Researcher: The target is prefoldin subunit alpha from Thermogymnomonas acidicola: MAGEEQVDVAEQIQYIKGLIDTTEAQIQVLSRALEDMIRARSILEDASLRSSKSLRVSIGAGIYVDAKLNLEEKVMVPIGSDTYIQESAEDAVKRLKSNEEEVKDSLGRLYAQRDELTIRYNNLLALVQASAQGR

The starting nanobody, numbered sequentially along its chain, is: QVQLVESGGGLVQAGGSLRLSCAASGIIVGDLSMAWYRQDPGKQRALVARIAPYDYIQYDDSVKGRFTISRDNAKNTVHLQMNSLKPEDTAVYYCNAINSRRLENYWGQGTQVTVSS

A model of the two together, with the target as the first chain:
Amino acid sequence: MAGEEQVDVAEQIQYIKGLIDTTEAQIQVLSRALEDMIRARSILEDASLRSSKSLRVSIGAGIYVDAKLNLEEKVMVPIGSDTYIQESAEDAVKRLKSNEEEVKDSLGRLYAQRDELTIRYNNLLALVQASAQGR
Amino acid sequence: QVQLVESGGGLVQAGGSLRLSCAASGIIVGDLSMAWYRQDPGKQRALVARIAPYDYIQYDDSVKGRFTISRDNAKNTVHLQMNSLKPEDTAVYYCNAINSRRLENYWGQGTQVTVSS
Repeated sequence: MAGEEQVDVAEQIQYIKGLIDTTEAQIQVLSRALEDMIRARSILEDASLRSSKSLRVSIGAGIYVDAKLNLEEKVMVPIGSDTYIQESAEDAVKRLKSNEEEVKDSLGRLYAQRDELTIRYNNLLALVQASAQGR
Repeated sequence: QVQLVESGGGLVQAGGSLRLSCAASGIIVGDLSMAWYRQDPGKQRALVARIAPYDYIQYDDSVKGRFTISRDNAKNTVHLQMNSLKPEDTAVYYCNAINSRRLENYWGQGTQVTVSS
């Protein structure tokens, strides 16, 4: 029946919108993680910080101190579950590049999912609007 | 109002190349997910290539290595470079833009690509 079909389509529209919202939330989490990784890698690759350039580091209460990075020694890299390993800055850069590629691939799949869901959402909306106008 | 205008289609022999262009107005190409879809007679539109934020690019398996999607933010355009064309690439090609914040998708009018054997 026409009324029952519009209710079923309306339920599908709400379901798809929920999936879009979930997918968008996942995109935001991964985008932030990617930006974090790029920033860390940029610091590790900065030749001026390896030579003698200082950074300003916040110690709280709006107070900053100048600090020099020790990039000649190993850096501590998280590998999950509060576990860290120590490795060279060069190896950390390689790890970050690999992780960035994985996150970029995941983002690509999420964008594809969101875009397909958005097209489905609009197709269903058009069906509802066409049915209402035909009545 | 959003408008997408495709150009660059036409007739080409197998093995040849075409460059499709999508001129956008009413949106900023760099802010959105942009894509090329194709439509065969009697079928639904199928994804050919997508370029998403951070220049994240996906291709349908049938076109990998032959087609390249890109965008030119200065001209507010998206391009599809189509190399090594095959007769099975014959279709109407549509530009698509997705605005997820508004839950909207936009389509161009399409451009015909015909590849003769």

Where does it sit?

Modeller: On a helical surface, mainly target residues K104 to N122, plus K17 and I20. Every structure and outcome here is a computed prediction, untested by experiment. Each round mutates the baseline, the best nanobody so far.

Researcher: Round one makes Y54S and Y56H in CDR2 and E104T in CDR3. Y54 hydrogen-bonds to target E35, Y56 packs against target K104, D105 and G108, and E104 grazes the site.

Modeller: Predicted affinity is lower. S54 loses the hydrogen bond and H56 keeps only target G108, so the smaller side chains probably cover too little helix.

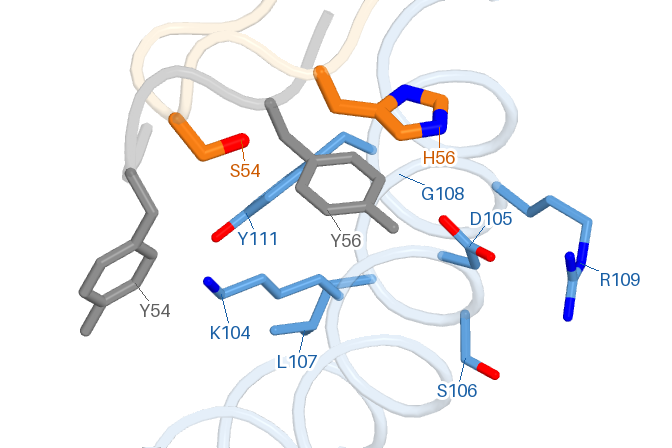
Y56H and Y54S near target K104, G108 and Y111, with old side chains gray, new ones orange and target residues blue. The close-ups each come from a single predicted structure, whose polar contacts are dashed; the description keeps to bonds found in a majority of the models.

Researcher: What about N96S, I98T and L103K in CDR3? N96 brushes target I119, I98 rests on target D115, T118 and I119, and L103 on target K17, I20 and Y121.

Modeller: The prediction is essentially unchanged, so the baseline stays. K103 keeps that packing and adds a salt bridge to target D21, while S96 and T98 lose target I119. Gain and loss may cancel.

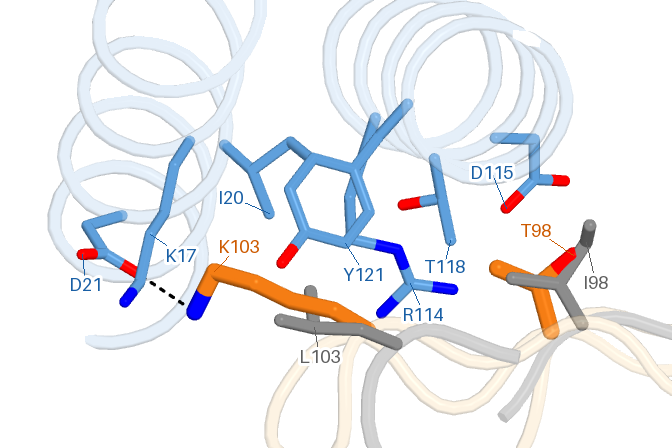
L103K and I98T near target I20, D21 and T118.

Researcher: Next come S33K in CDR1, Y54M and L103A. S33 hydrogen-bonds to target D115, Y54 to target E35, and L103 lies against target I20 and Y121.

Modeller: They are predicted to impair binding severely. No reliable pose emerges, so crowding by lysine or lost leucine packing are only guesses.

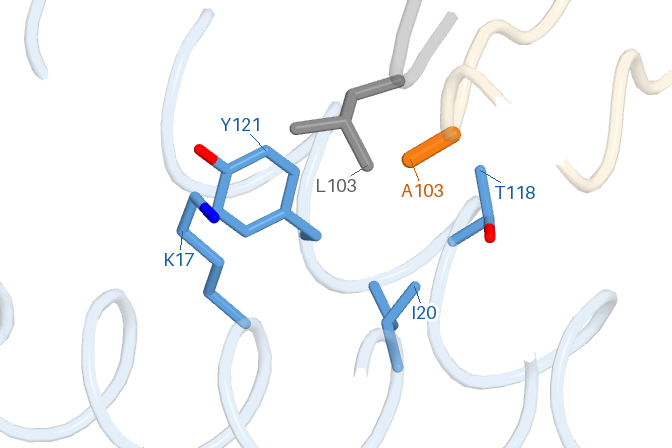
L103A near target K17, I20 and Y121.

Researcher: And Q58V alone? This CDR2 glutamine skims target G108 and A112.

Modeller: It comes out behind in the prediction. Valine makes no lasting contact, though so small a loss hardly explains the result.

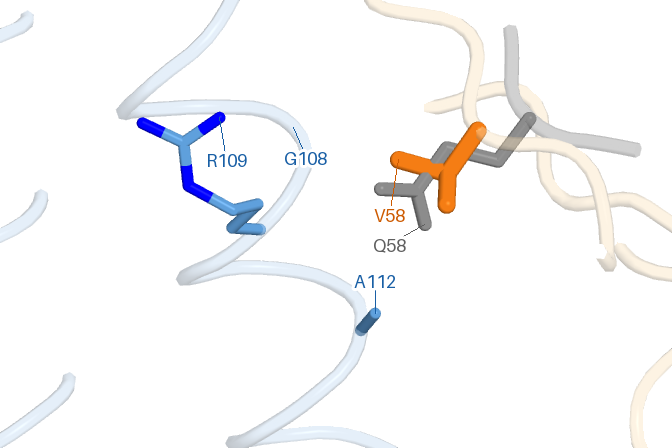
Q58V near target G108 and A112.

Researcher: Take I98N, S100Q and N105H in CDR3. I98 packs on target D115, T118 and I119, S100 hydrogen-bonds to target R114, and N105 to target N122.

Modeller: The modelled interaction gets weaker. N98 and H105 find hydrogen bonds to target D115, but both original bonds go, and position 98 loses target T118 and I119. The trade seems poor.

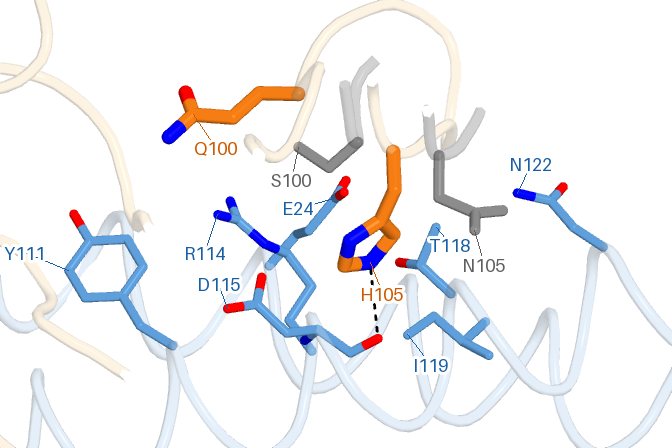
N105H and S100Q near target R114, D115 and N122.

Researcher: How about S33Y, Y54N and Q58S? S33 and Y54 hydrogen-bond to target D115 and E35, while Q58 makes only glancing contact.

Modeller: The set is computed to be strongly unfavorable, with no dependable pose. Both large side chains tried at 33 accompany this outcome, suggesting limited room, but neither comes alone.

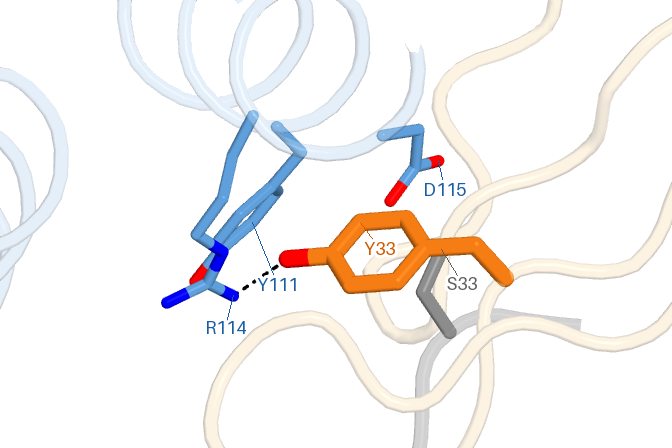
S33Y near target Y111, R114 and D115.

Researcher: Suppose Q58, lightly touching target G108 and A112, gets the mutation Q58R.

Modeller: That is predicted to impair binding. Arginine only brushes target A112, while binder R50 loses its packing there and binder N105 its bond to target N122. The cost may be indirect.

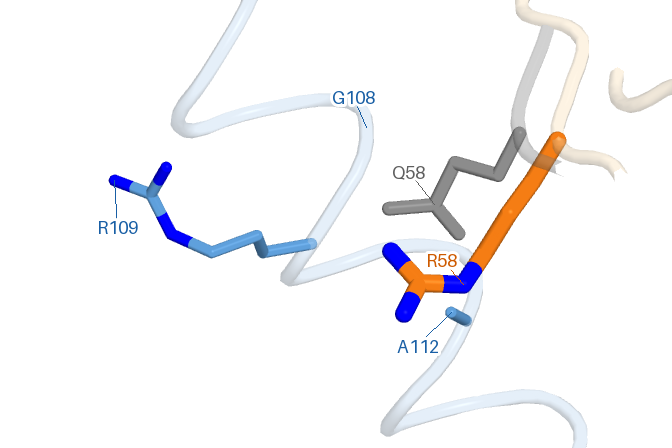
Q58R near target G108, R109 and A112.

Researcher: Now P53L, Y54L and E104L. P53 rests on target Y111, Y54 bonds to target E35, and E104 grazes target T118 and N122.

Modeller: Predicted affinity is higher, and this becomes the baseline. L53 stays on target Y111, L54 packs against target L107 and Y111, and L104 remains peripheral. Covering that hydrophobic patch plausibly outweighs the lost hydrogen bond, though no mutation is isolated.

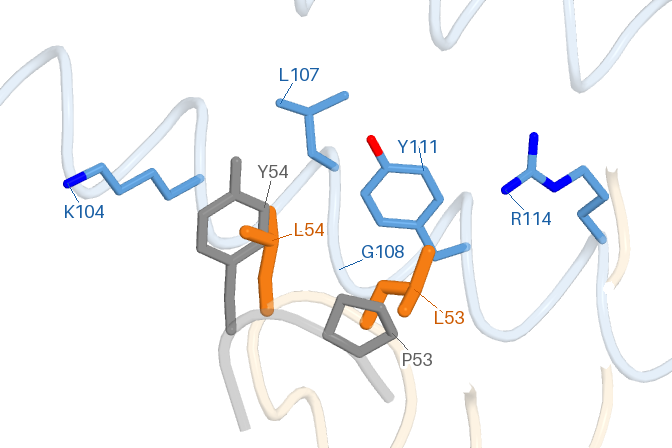
Y54L and P53L near target L107 and Y111, with the old binder laid onto the new pose.

Researcher: What does N105Q do? N105 now only skims target T118, I119 and N122.

Modeller: It is computed to be unfavorable. Glutamine packs against target I119 and N122, but binder R50 loses its salt bridge to target E116. The longer side chain may shift the nanobody.

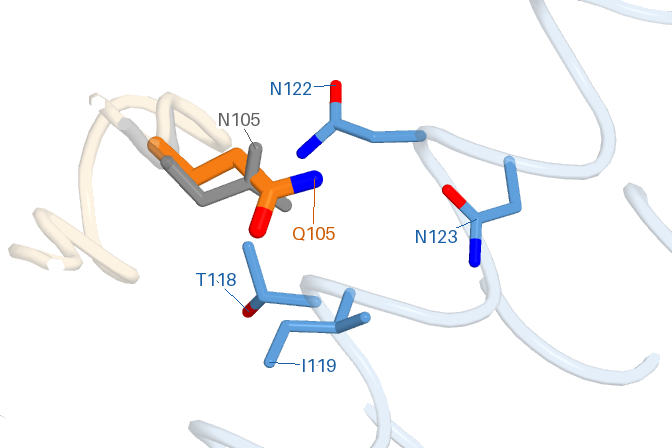
N105Q near target I119 and N122.

Researcher: And I98V, where isoleucine lies across target D115, T118 and I119?

Modeller: The modelled interaction gets stronger, so V98 joins the baseline. It keeps all those contacts, and binder N105 now packs on target I119. Losing a methyl group may let the loop settle closer.

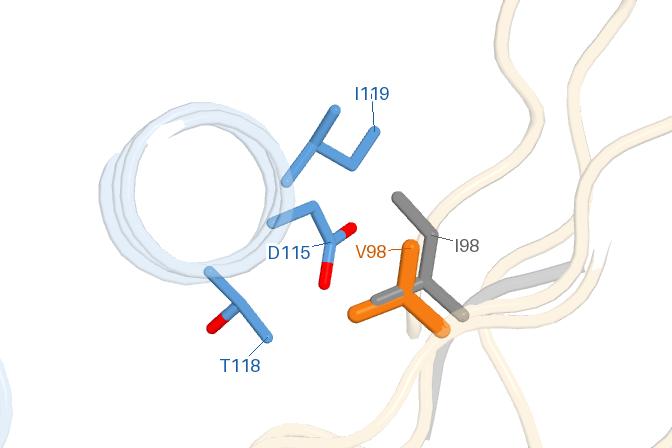
I98V near target D115, T118 and I119.

Researcher: Consider L53S, L54F and S100R. Both leucines touch target Y111, L54 also target L107, and S100 now hydrogen-bonds to target D115 and T118.

Modeller: This comes out far behind in the prediction. S53 still touches target Y111 and F54 adds target L34, but R100 loses both hydrogen bonds and sits against target R114. Charge repulsion may contribute.

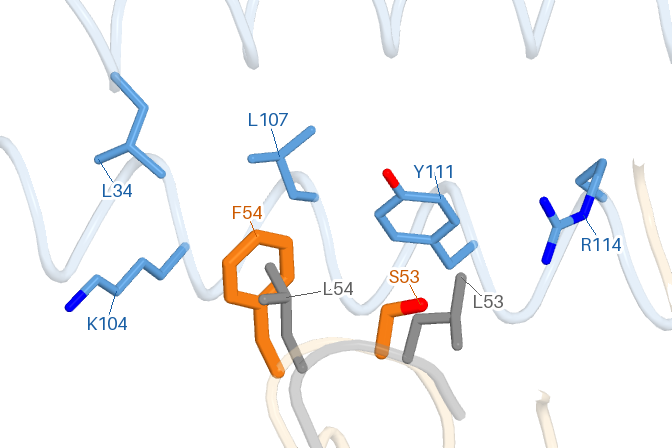
L54F and L53S near target L34, L107 and Y111.

Researcher: What of S33G with Q58V? S33 bonds to target D115, and Q58 now packs against target A112.

Modeller: The pair is predicted to improve binding and is carried forward. Both residues make only faint contact, while binder A52 regains target Y111. Q58V alone was unfavorable earlier, so glycine may be making room, although the baseline has also changed.

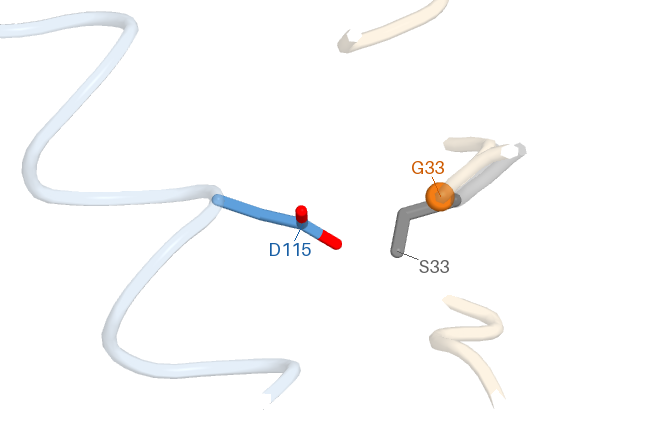
S33G near target D115.

Researcher: Then S100V? The serine packs on target R114 and hydrogen-bonds to target D115 and T118.

Modeller: Predicted affinity is lower. Valine still touches target R114 but has no hydroxyl, so the missing hydrogen bonds are the likely cause.

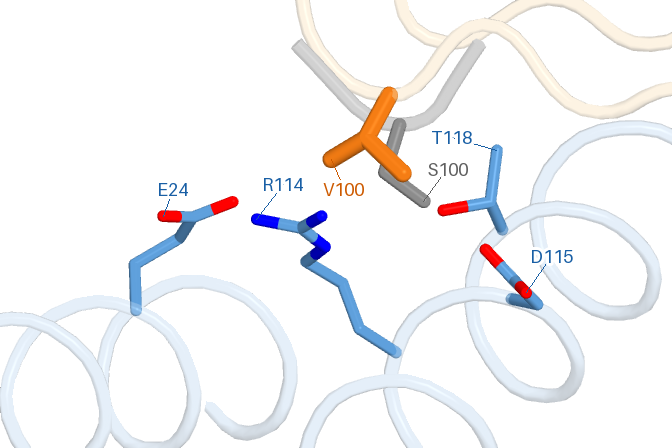
S100V near target R114, D115 and T118.

Researcher: And Y56D? The tyrosine now spans target G108, R109 and A112.

Modeller: The modelled interaction gets much weaker. Aspartate keeps only target G108, as histidine did. Glycine and alanine leave a flat stretch of helix that probably needs a broad ring to cover it.

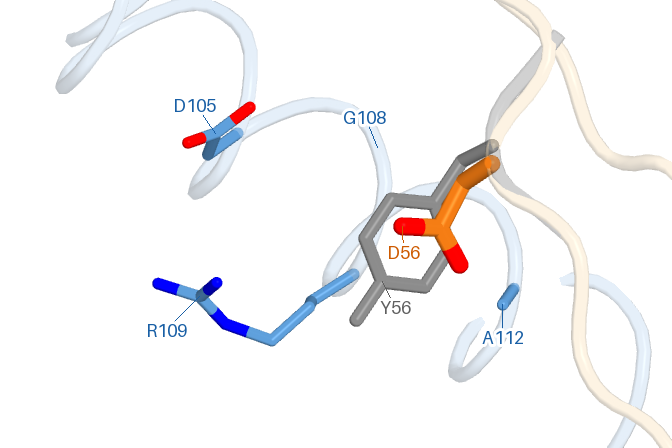
Y56D near target G108, R109 and A112.

Researcher: How do S100N, L104I and N105K fare? S100 bonds to target D115 and T118, L104 grazes target T118 and N122, and N105 rests on target I119.

Modeller: They are computed to be very unfavorable. Without a trustworthy pose, contacts cannot say why, though every variant replacing S100 falls behind.

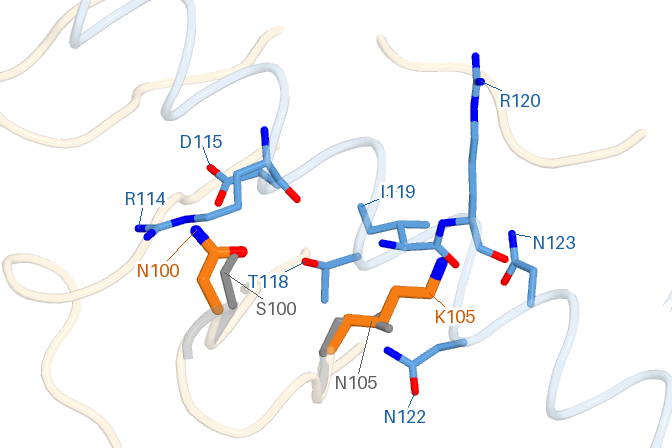
N105K and S100N near target R114, D115 and I119, with the variant laid onto the earlier design's pose.

Researcher: Which design is best overall?

Modeller: The one carrying S33G, P53L, Y54L, Q58V, I98V and E104L, far ahead of the start in the prediction and with a confidently modelled interface: QVQLVESGGGLVQAGGSLRLSCAASGIIVGDLGMAWYRQDPGKQRALVARIALLDYIVYDDSVKGRFTISRDNAKNTVHLQMNSLKPEDTAVYYCNAVNSRRLLNYWGQGTQVTVSS

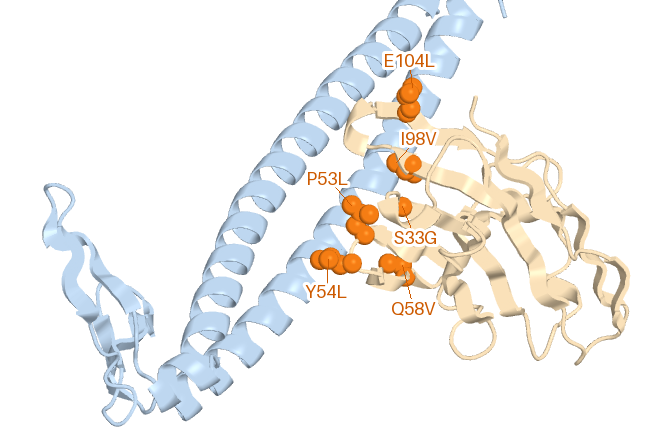
The final complex, with target pale blue, binder pale orange and side chains differing from the start as orange spheres.

Researcher: So what does this target want from a binder?

Modeller: The predictions favor leucines at binder 53 and 54 over target Y111 and L107, tyrosine at 56 across target G108 to A112, compact valine at 98 against target I119, and serine at 100 bonding to target D115 and T118. Binder L103 covers target I20 and Y121, with lysine apparently tolerated. Binder R50 pairs with target D115 and E116, and framework Y37 bonds to target E116, though neither is varied.

They disfavor shrinking binder 56, replacing S100 or lengthening 105 and, less certainly, bulk at 33 or more positive charge beside target R114, which binder R101 already approaches.